User: How does a binder grip a helical surface crowded with lysine, arginine and glutamate, where nonpolar side chains are scattered among the charges? The target is a DUF1090 domain-containing protein from Enterobacterales.

Target: MKKVLISLSVLVTSLTVMSAQAANDTTGCEAKKQEIQQELSMAREQGNKARIAGLEKALRENSEHCTDSGLLKARQEKVAEKQQKVQEREQSLREAQADGRHEKIEKQQRKLDDARDELNRAKAMLAK

Starting 90-residue minibinder: MNEELEGKVDYFFVRNAADGLSALSDEEIDRLAAIAERIIREGGDPELSDEDEELLRKAKRLMVAAGAFDTFPETILVAVELLREVRRSQ

Predicted starting complex, target first:
């Protein structure tokens, strides 16, 4: 199983490189600033005046008002919103099951799965 | 772009989101933007048609596949505007 062992070794090395690749350790407000700056650079290259103006305003607001604690709080509020949506979808699924209609149960199960995925992504944003 | 909307968007994934949405037609991104605007306006969980729900699910899957972790309606709107801008330049 040489190919499998080589792949595992590469994956381990890649994980180590990914850890060293945390050269973009930037999180929170600084990471948000860098993203705005990259979008602004692209808008300037395209000559899109309205986009430039909006991004310049976003950059100023980030510089003047963003704090890591405030950004975390806003992201936590989105997590709480998605948790509530999961609870609502769980209730809707229970109601569809009690009703017994097959098509309605399948629809509510898909909505619940989607809400859970959204919650997981919102939680992942807490580390960004 | 709406000033209030821009203050709510996490730009971390806007480019990835727009890249994912580039698989959609102009008609689909117009519909998607309308769906996202409705969700923001009404809050919570508006009753969408089956067709609109399918489009929203498709769009979110495309965004995630392109590396966007944020599929909030506000991010969708900013990504659609970026995609529209790219298409106008072609």
């Amino acid at each position: 199983m040489k190919k499998v062992l080589i792949s595992l070794s590469v994956l381990v090395t890649s994980l180590t490189v990914m850890s060293a690749q945390a050269a973009n350790d930037t999180t929170g407000c600084e990471a948000k600033k860098q993203e705005i700056q990259q979008e602004l650079s692209m808008a300037r290259e395209q000559g899109n005046k309205a986009r430039i103006a909006g991004l310049e305003k976003a950059l100023r607001e980030n510089s003047e008002h963003c704090t890591d604690s405030g950004l975390l709080k806003a992201r936590q509020e989105k997590v709480a919103e998605k948790q509530q949506k999961v609870q609502e979808r769980e209730q809707s699924l229970r109601e569809a099951q009690a009703d017994g209609r097959h098509e309605k149960i399948e629809k509510q199960q898909r909505k619940l799965d989607d809400a859970r995925d959204e919650l997981n992504r919102a939680k992942a944003m807490l580390a960004k | 772009m709406n000033e209030e909307l821009e203050g709510k968007v996490d730009y971390f994934f806007v480019r990835n989101a727009a890249d994912g949405l580039s698989a959609l037609s102009d008609e689909e991104i117009d519909r998607l933007a309308a769906i996202a605007e409705r969700i923001i306006r009404e809050g919570g969980d508006p009753e969408l048609s089956d067709e609109d729900e399918e489009l929203l699910r498709k769009a979110k899957r495309l965004m995630v596949a392109a590396g966007a972790f944020d599929t909030f309606p506000e991010t969708i709107l900013v990504a659609v505007e970026l995609l529209r801008e790219v298409r106008r330049s072609q």

Advisor: Covering charged groups strips away their water, a cost that polar partners and nonpolar packing must repay. All structures and binding effects here are computed predictions rather than measurements.

User: What does the binder's loop edit F72N do?

Advisor: Predicted binding is about unchanged. Phe72 rests against target Lys78, Lys82 and Ala122, while Asn72 hydrogen-bonds to target Glu81 and Lys82 in a shifted pose, perhaps an even trade. The start remains the parent sequence, which only an improved variant replaces.

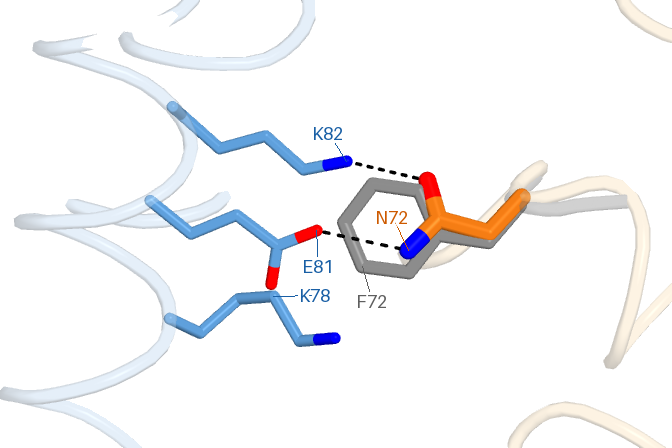
F72N beside target Lys78, Glu81 and Lys82, with the old side chain gray, the new orange and target residues blue. The close-ups each come from a single predicted structure, whose polar contacts are dashed; the text follows the consensus of the predictions, so the two can differ.

User: And D10V with G43D, both in loops?

Advisor: This variant is predicted to bind far worse. Valine cannot keep Asp10's salt bridge to target Arg75, and Gly43 has no regular partner. With no reliable pose, the blame stays unassigned.

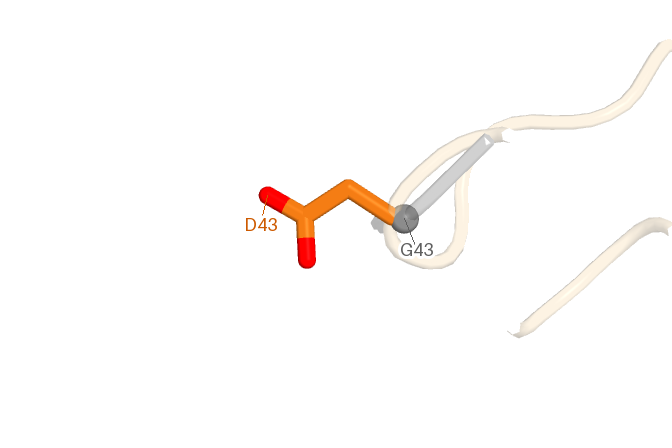
G43D overlaid on the parent pose, with no target residue near enough to draw.

User: What about E6N in helix 1 and V78E in helix 5?

Advisor: Modelled binding holds level. Glu6 leans on target Gly54 and Val78 grazes target Arg51. Neither replacement keeps a lasting contact as the binder shifts, so these contacts seem dispensable.

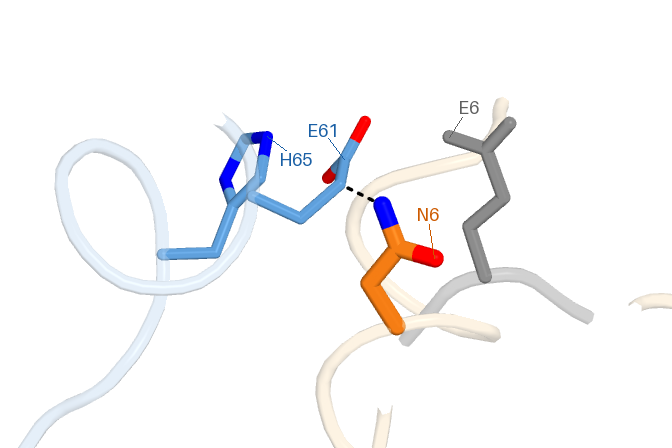
E6N with target Glu61 and His65.

User: Suppose E6S comes with F13Q, in helix 2?

Advisor: The pair is predicted to destabilize the complex. Phe13 lies against target Met125, a nonpolar contact that glutamine may make poorly, but the new pose is uncertain and Glu6 changes too.

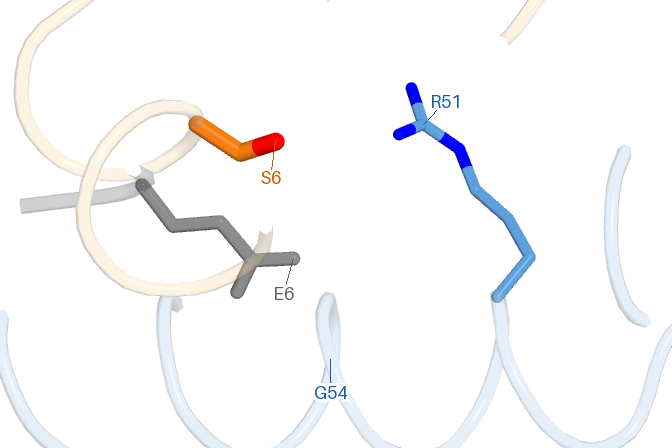
E6S overlaid on the parent pose near target Arg51 and Gly54.

User: How does V14A, also in helix 2, fare?

Advisor: It is predicted to bind about as well. Val14 only brushes target Arg51, and alanine loses touch as the pose moves, suggesting little depends on that contact.

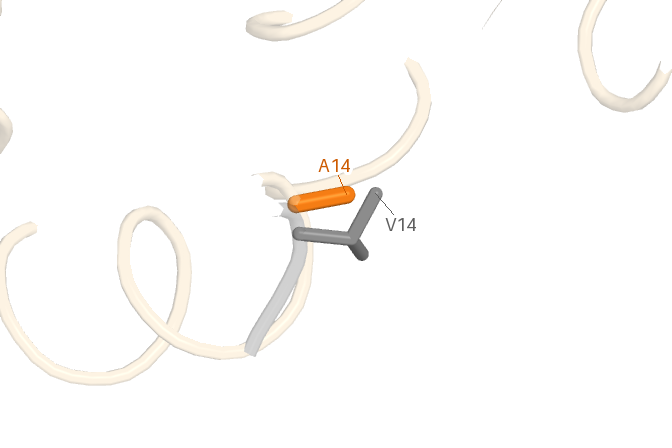
V14A, with no target residue within drawing range.

User: And E53Q in helix 4 with the loop edit F69Q?

Advisor: Together they are predicted to bind worse. Glu53 pairs with target Lys111, and Phe69 covers target Ala124, Met125 and Lys128. Losing either charge or ring could matter, though no dependable pose shows which.

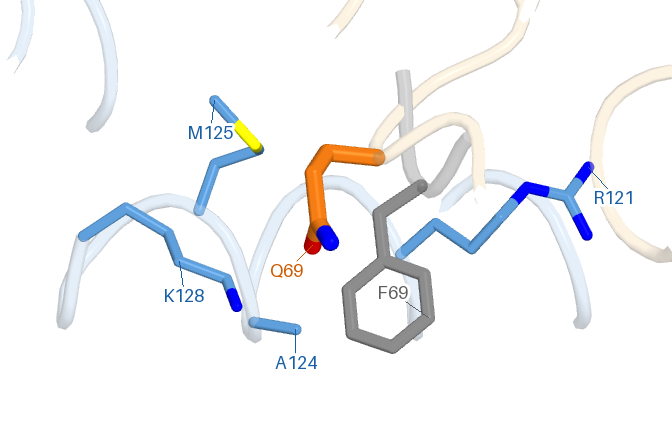
F69Q overlaid on the parent pose by target Arg121, Ala124, Met125 and Lys128.

User: What of V14R, D70A and E85L?

Advisor: They are predicted to destabilize the complex. Glu85 in helix 5 touches target Asn48, while loop residue Asp70 has no consistent partner. Arg14 might repel target Arg51, but the variant's placement is unresolved.

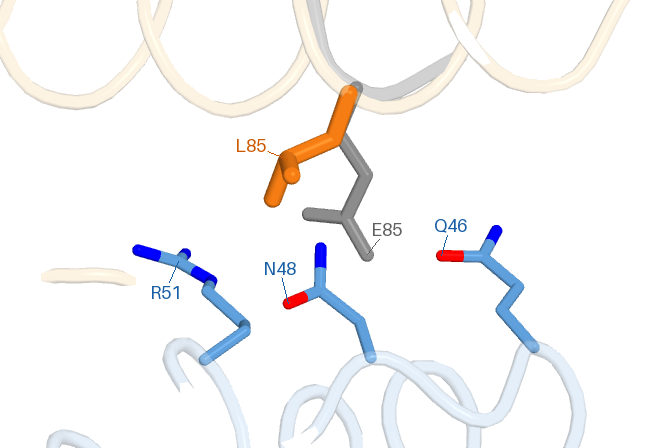
E85L overlaid on the parent pose near target Gln46, Asn48 and Arg51.

User: Does R88K in helix 5 matter?

Advisor: Predicted binding hardly moves. Both side chains are positive, and neither steadily engages the target.

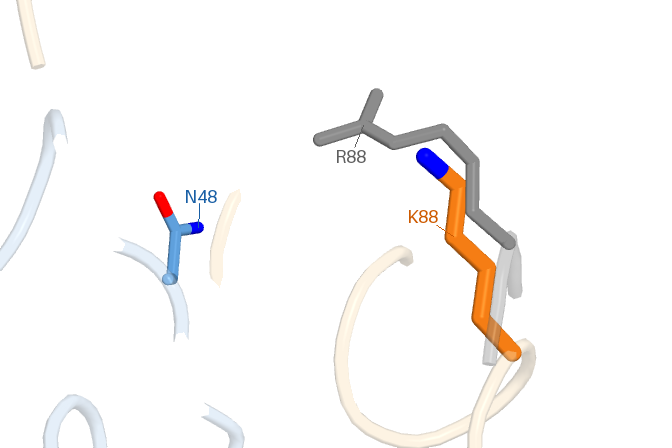
R88K with target Asn48.

User: What about R57Q in helix 4 with F72D?

Advisor: This variant is predicted to bind better and becomes the parent sequence. Asp72 replaces ring packing with salt bridges to target Lys78 and Lys82. Gln57 gives up Arg57's bridge to target Asp114, but also removes a positive charge beside target Arg110. Better charge matching at either site could explain the gain.

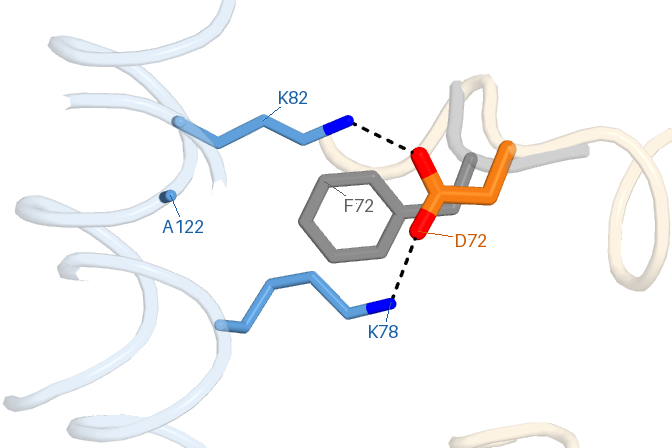
F72D among target Lys78, Lys82 and Ala122.

User: And the loop edits M1L, A68V and D72N?

Advisor: They are predicted to destabilize the complex severely, leaving no trustworthy pose. Met1 and Ala68 only skim the target, so Asp72's lost salt bridges are the likeliest cause, though that edit is not isolated.

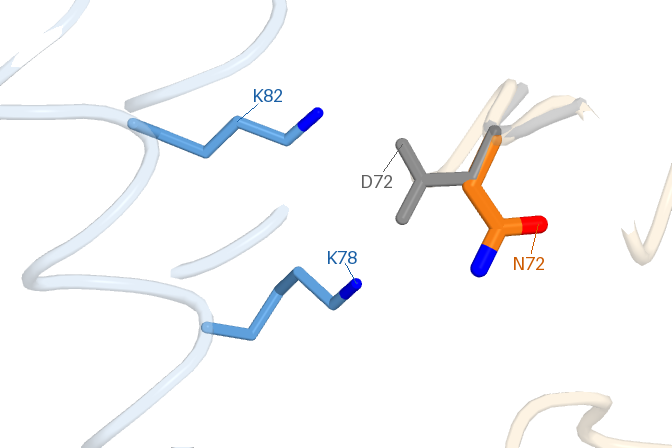
D72N overlaid on the parent pose beside target Lys78 and Lys82.

User: What does D72S do alone?

Advisor: It is predicted to bind worse. Serine scarcely reaches target Lys82, both salt bridges disappear and the binder shifts. This supports a role for negative charge at position 72.

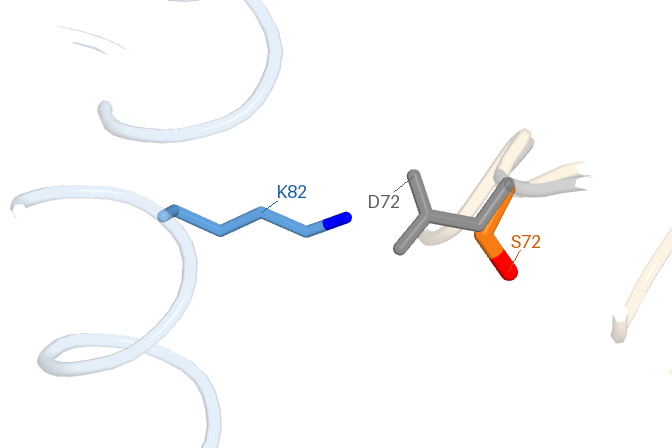
D72S with target Lys82.

User: How about E6Y, F69Q and the loop edit T71D?

Advisor: The combination is predicted to destabilize the complex. Tyr6 loses Glu6's contacts, which in this parent include a salt bridge to target Arg51, and Gln69 retains only target Met125. Asp71 turns a light touch into bridges to target Lys82 and Arg121, but approaches target Glu118. The added bridges apparently cannot cover the costs.

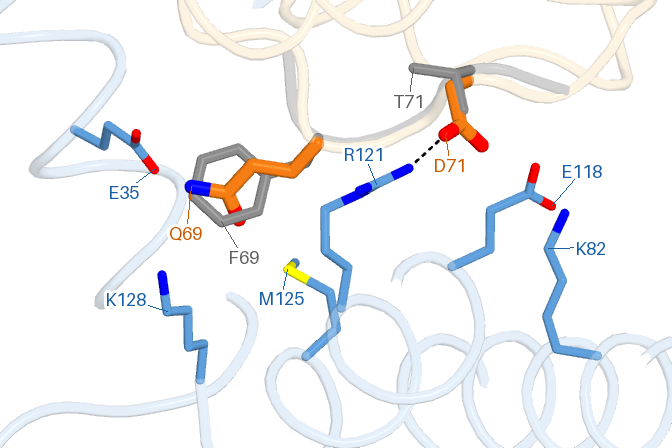
F69Q and T71D with target Glu35, Lys82, Glu118, Arg121, Met125 and Lys128.

User: And F12T in helix 2?

Advisor: Threonine is predicted to stabilize the complex, and the edit joins the parent sequence. Phe12's packing against target Met125 and Lys128 gives way to a hydrogen bond with target Arg75. A small hydroxyl-bearing residue may suit these charged surroundings in this pose.

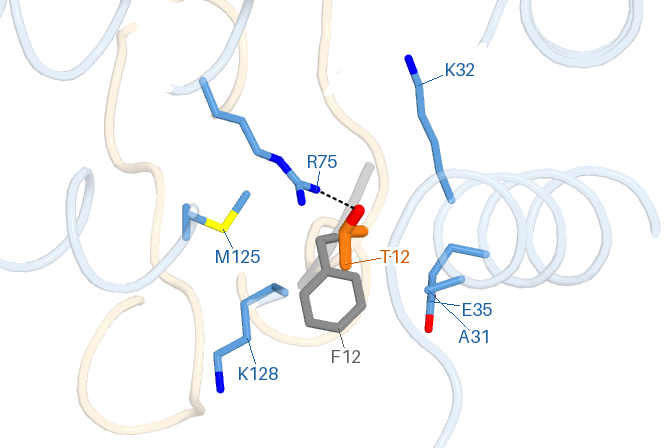
F12T with target Ala31, Lys32, Glu35, Arg75, Met125 and Lys128.

User: What happens with G44E, V64Q and L82W?

Advisor: This variant is predicted to bind much worse. Loop residue Glu44 gains a bridge to target Lys85 but sits near target Glu81 and Glu88. Gln64 in helix 4 keeps valine's partner, target Arg121. In helix 5, Trp82 meets target Leu55 instead of Glu39 and Arg51. Repulsion, bulk or lost glycine flexibility could each contribute.

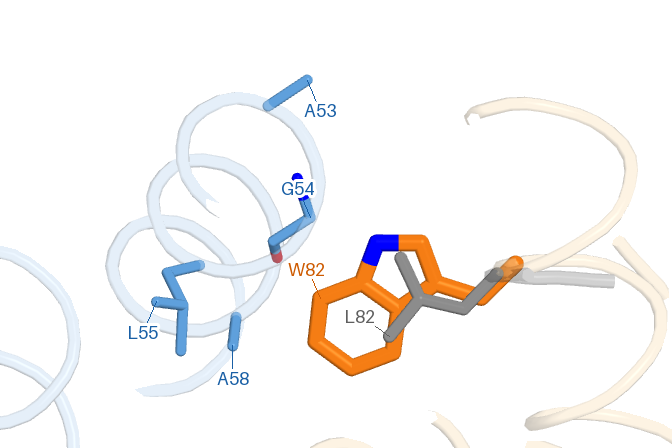
L82W near target Ala53, Gly54, Leu55 and Ala58.

User: And E4F in helix 1 with D72I?

Advisor: A large destabilization is predicted, with no credible pose. Glu4 merely grazes target Lys57, so suspicion falls on isoleucine, which cannot replace Asp72's bridges to the target lysines.

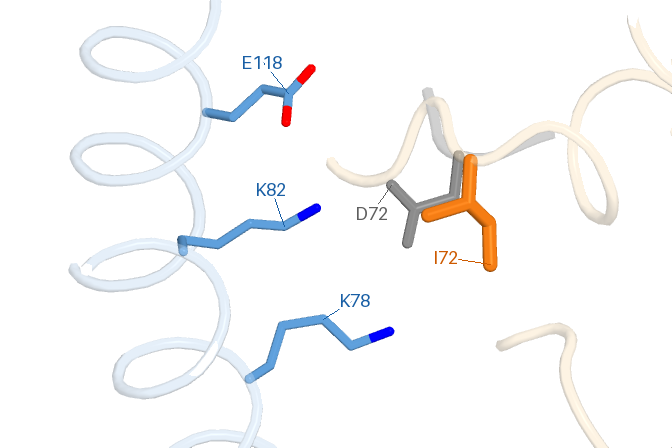
D72I with target Lys78, Lys82 and Glu118.

User: What about F69D by itself?

Advisor: It is predicted to bind worse. Aspartate bridges to target Lys128 and still touches Met125, but loses Phe69's contacts with target Arg121 and Ala124. An ion pair seems a poor substitute for that broad coverage.

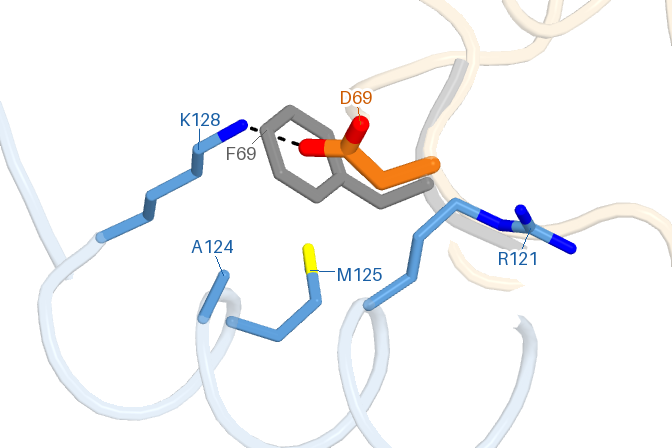
F69D beside target Arg121, Ala124, Met125 and Lys128.

User: How do T12F, F13E and R15V, all in helix 2, fare?

Advisor: They are predicted to stabilize the complex greatly, giving a new parent sequence. The pose shifts, and position 12 trades its hydrogen bond for packing against target Glu35, Ile36, Glu39 and Leu55. Val15 settles on target Gly54 and Leu55, replacing Arg15's polar links to target Glu35 and Gln38. Glu13 keeps only a faint contact with target Met125. Covering the target's nonpolar patch plausibly drives the gain, but no single edit can claim it.

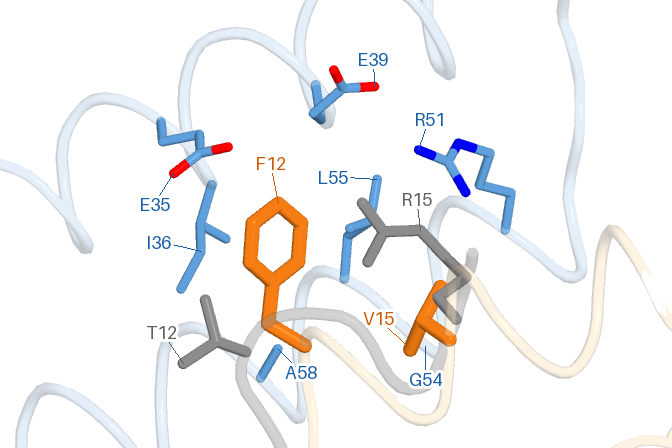
T12F and R15V with target Glu35, Ile36, Glu39, Arg51, Gly54, Leu55 and Ala58.

User: And Q57R with F69Q?

Advisor: Predicted binding is about the same, so neither is kept. Arg57 regains its bridge to target Asp114, again near target Arg110, while Gln69 touches only target Met125. New bridges from binder Asp50 and Glu53 to target lysines may offset the missing ring.

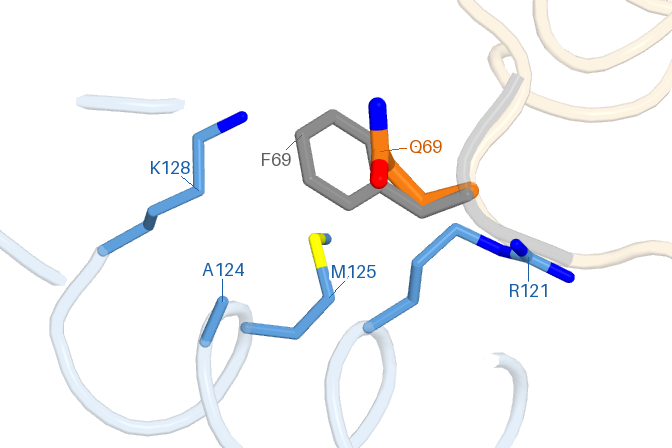
F69Q with target Arg121, Ala124, Met125 and Lys128.

User: What does D19Y in helix 2 do?

Advisor: The complex is predicted to be about equally stable. Tyrosine loses Asp19's salt bridge to target Arg51 but still lies against that residue, which may suffice.

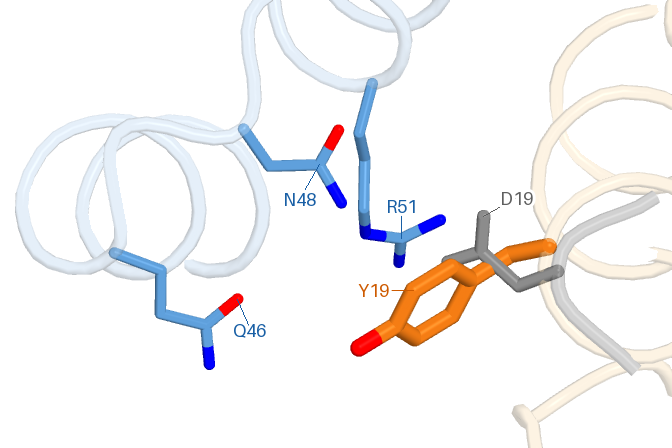
D19Y near target Gln46, Asn48 and Arg51.

User: Which variant ranks highest, and what does this target want?

Advisor: The best carries F13E, R15V, R57Q and F72D, with Phe12 restored, and is predicted to bind far better than the start.

Its sequence: MNEELEGKVDYFEVVNAADGLSALSDEEIDRLAAIAERIIREGGDPELSDEDEELLQKAKRLMVAAGAFDTDPETILVAVELLREVRRSQ

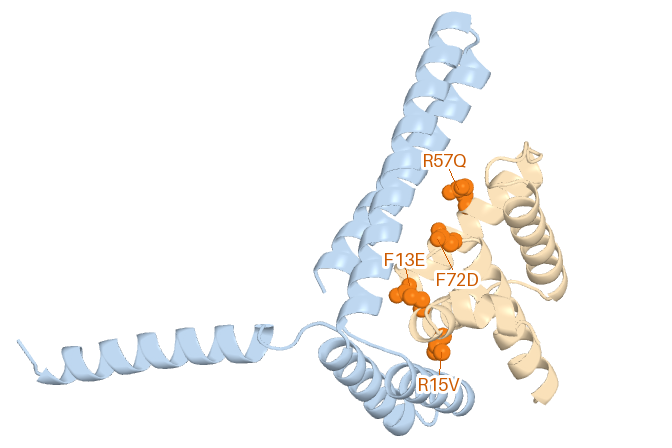
The whole final complex, target pale blue and binder pale orange, with side chains that differ from the start as orange spheres.

The predictions favor nonpolar side chains on binder helix 2, where Tyr11, Phe12 and Val15 cover the target around Ile36, Gly54, Leu55 and Ala58. Position 12 depends on context, since threonine ranks higher while Phe13 and Arg15 remain.

They also favor an acid at binder position 72, facing target Lys78 and Lys82, and a ring at 69 over target Arg121, Ala124 and Met125, although glutamine there is tolerated alongside Q57R. Around these, binder Glu6, Asp10, Asp45 and Glu47 meet positive target residues, and binder Lys60 pairs with target Asp114 and Glu118.

The predictions argue against neutralizing Asp72 or placing aspartate at 69. More tentatively, because those edits come in groups, they disfavor valine at 10 and new acids at 44 or 71, beside the target's own glutamates.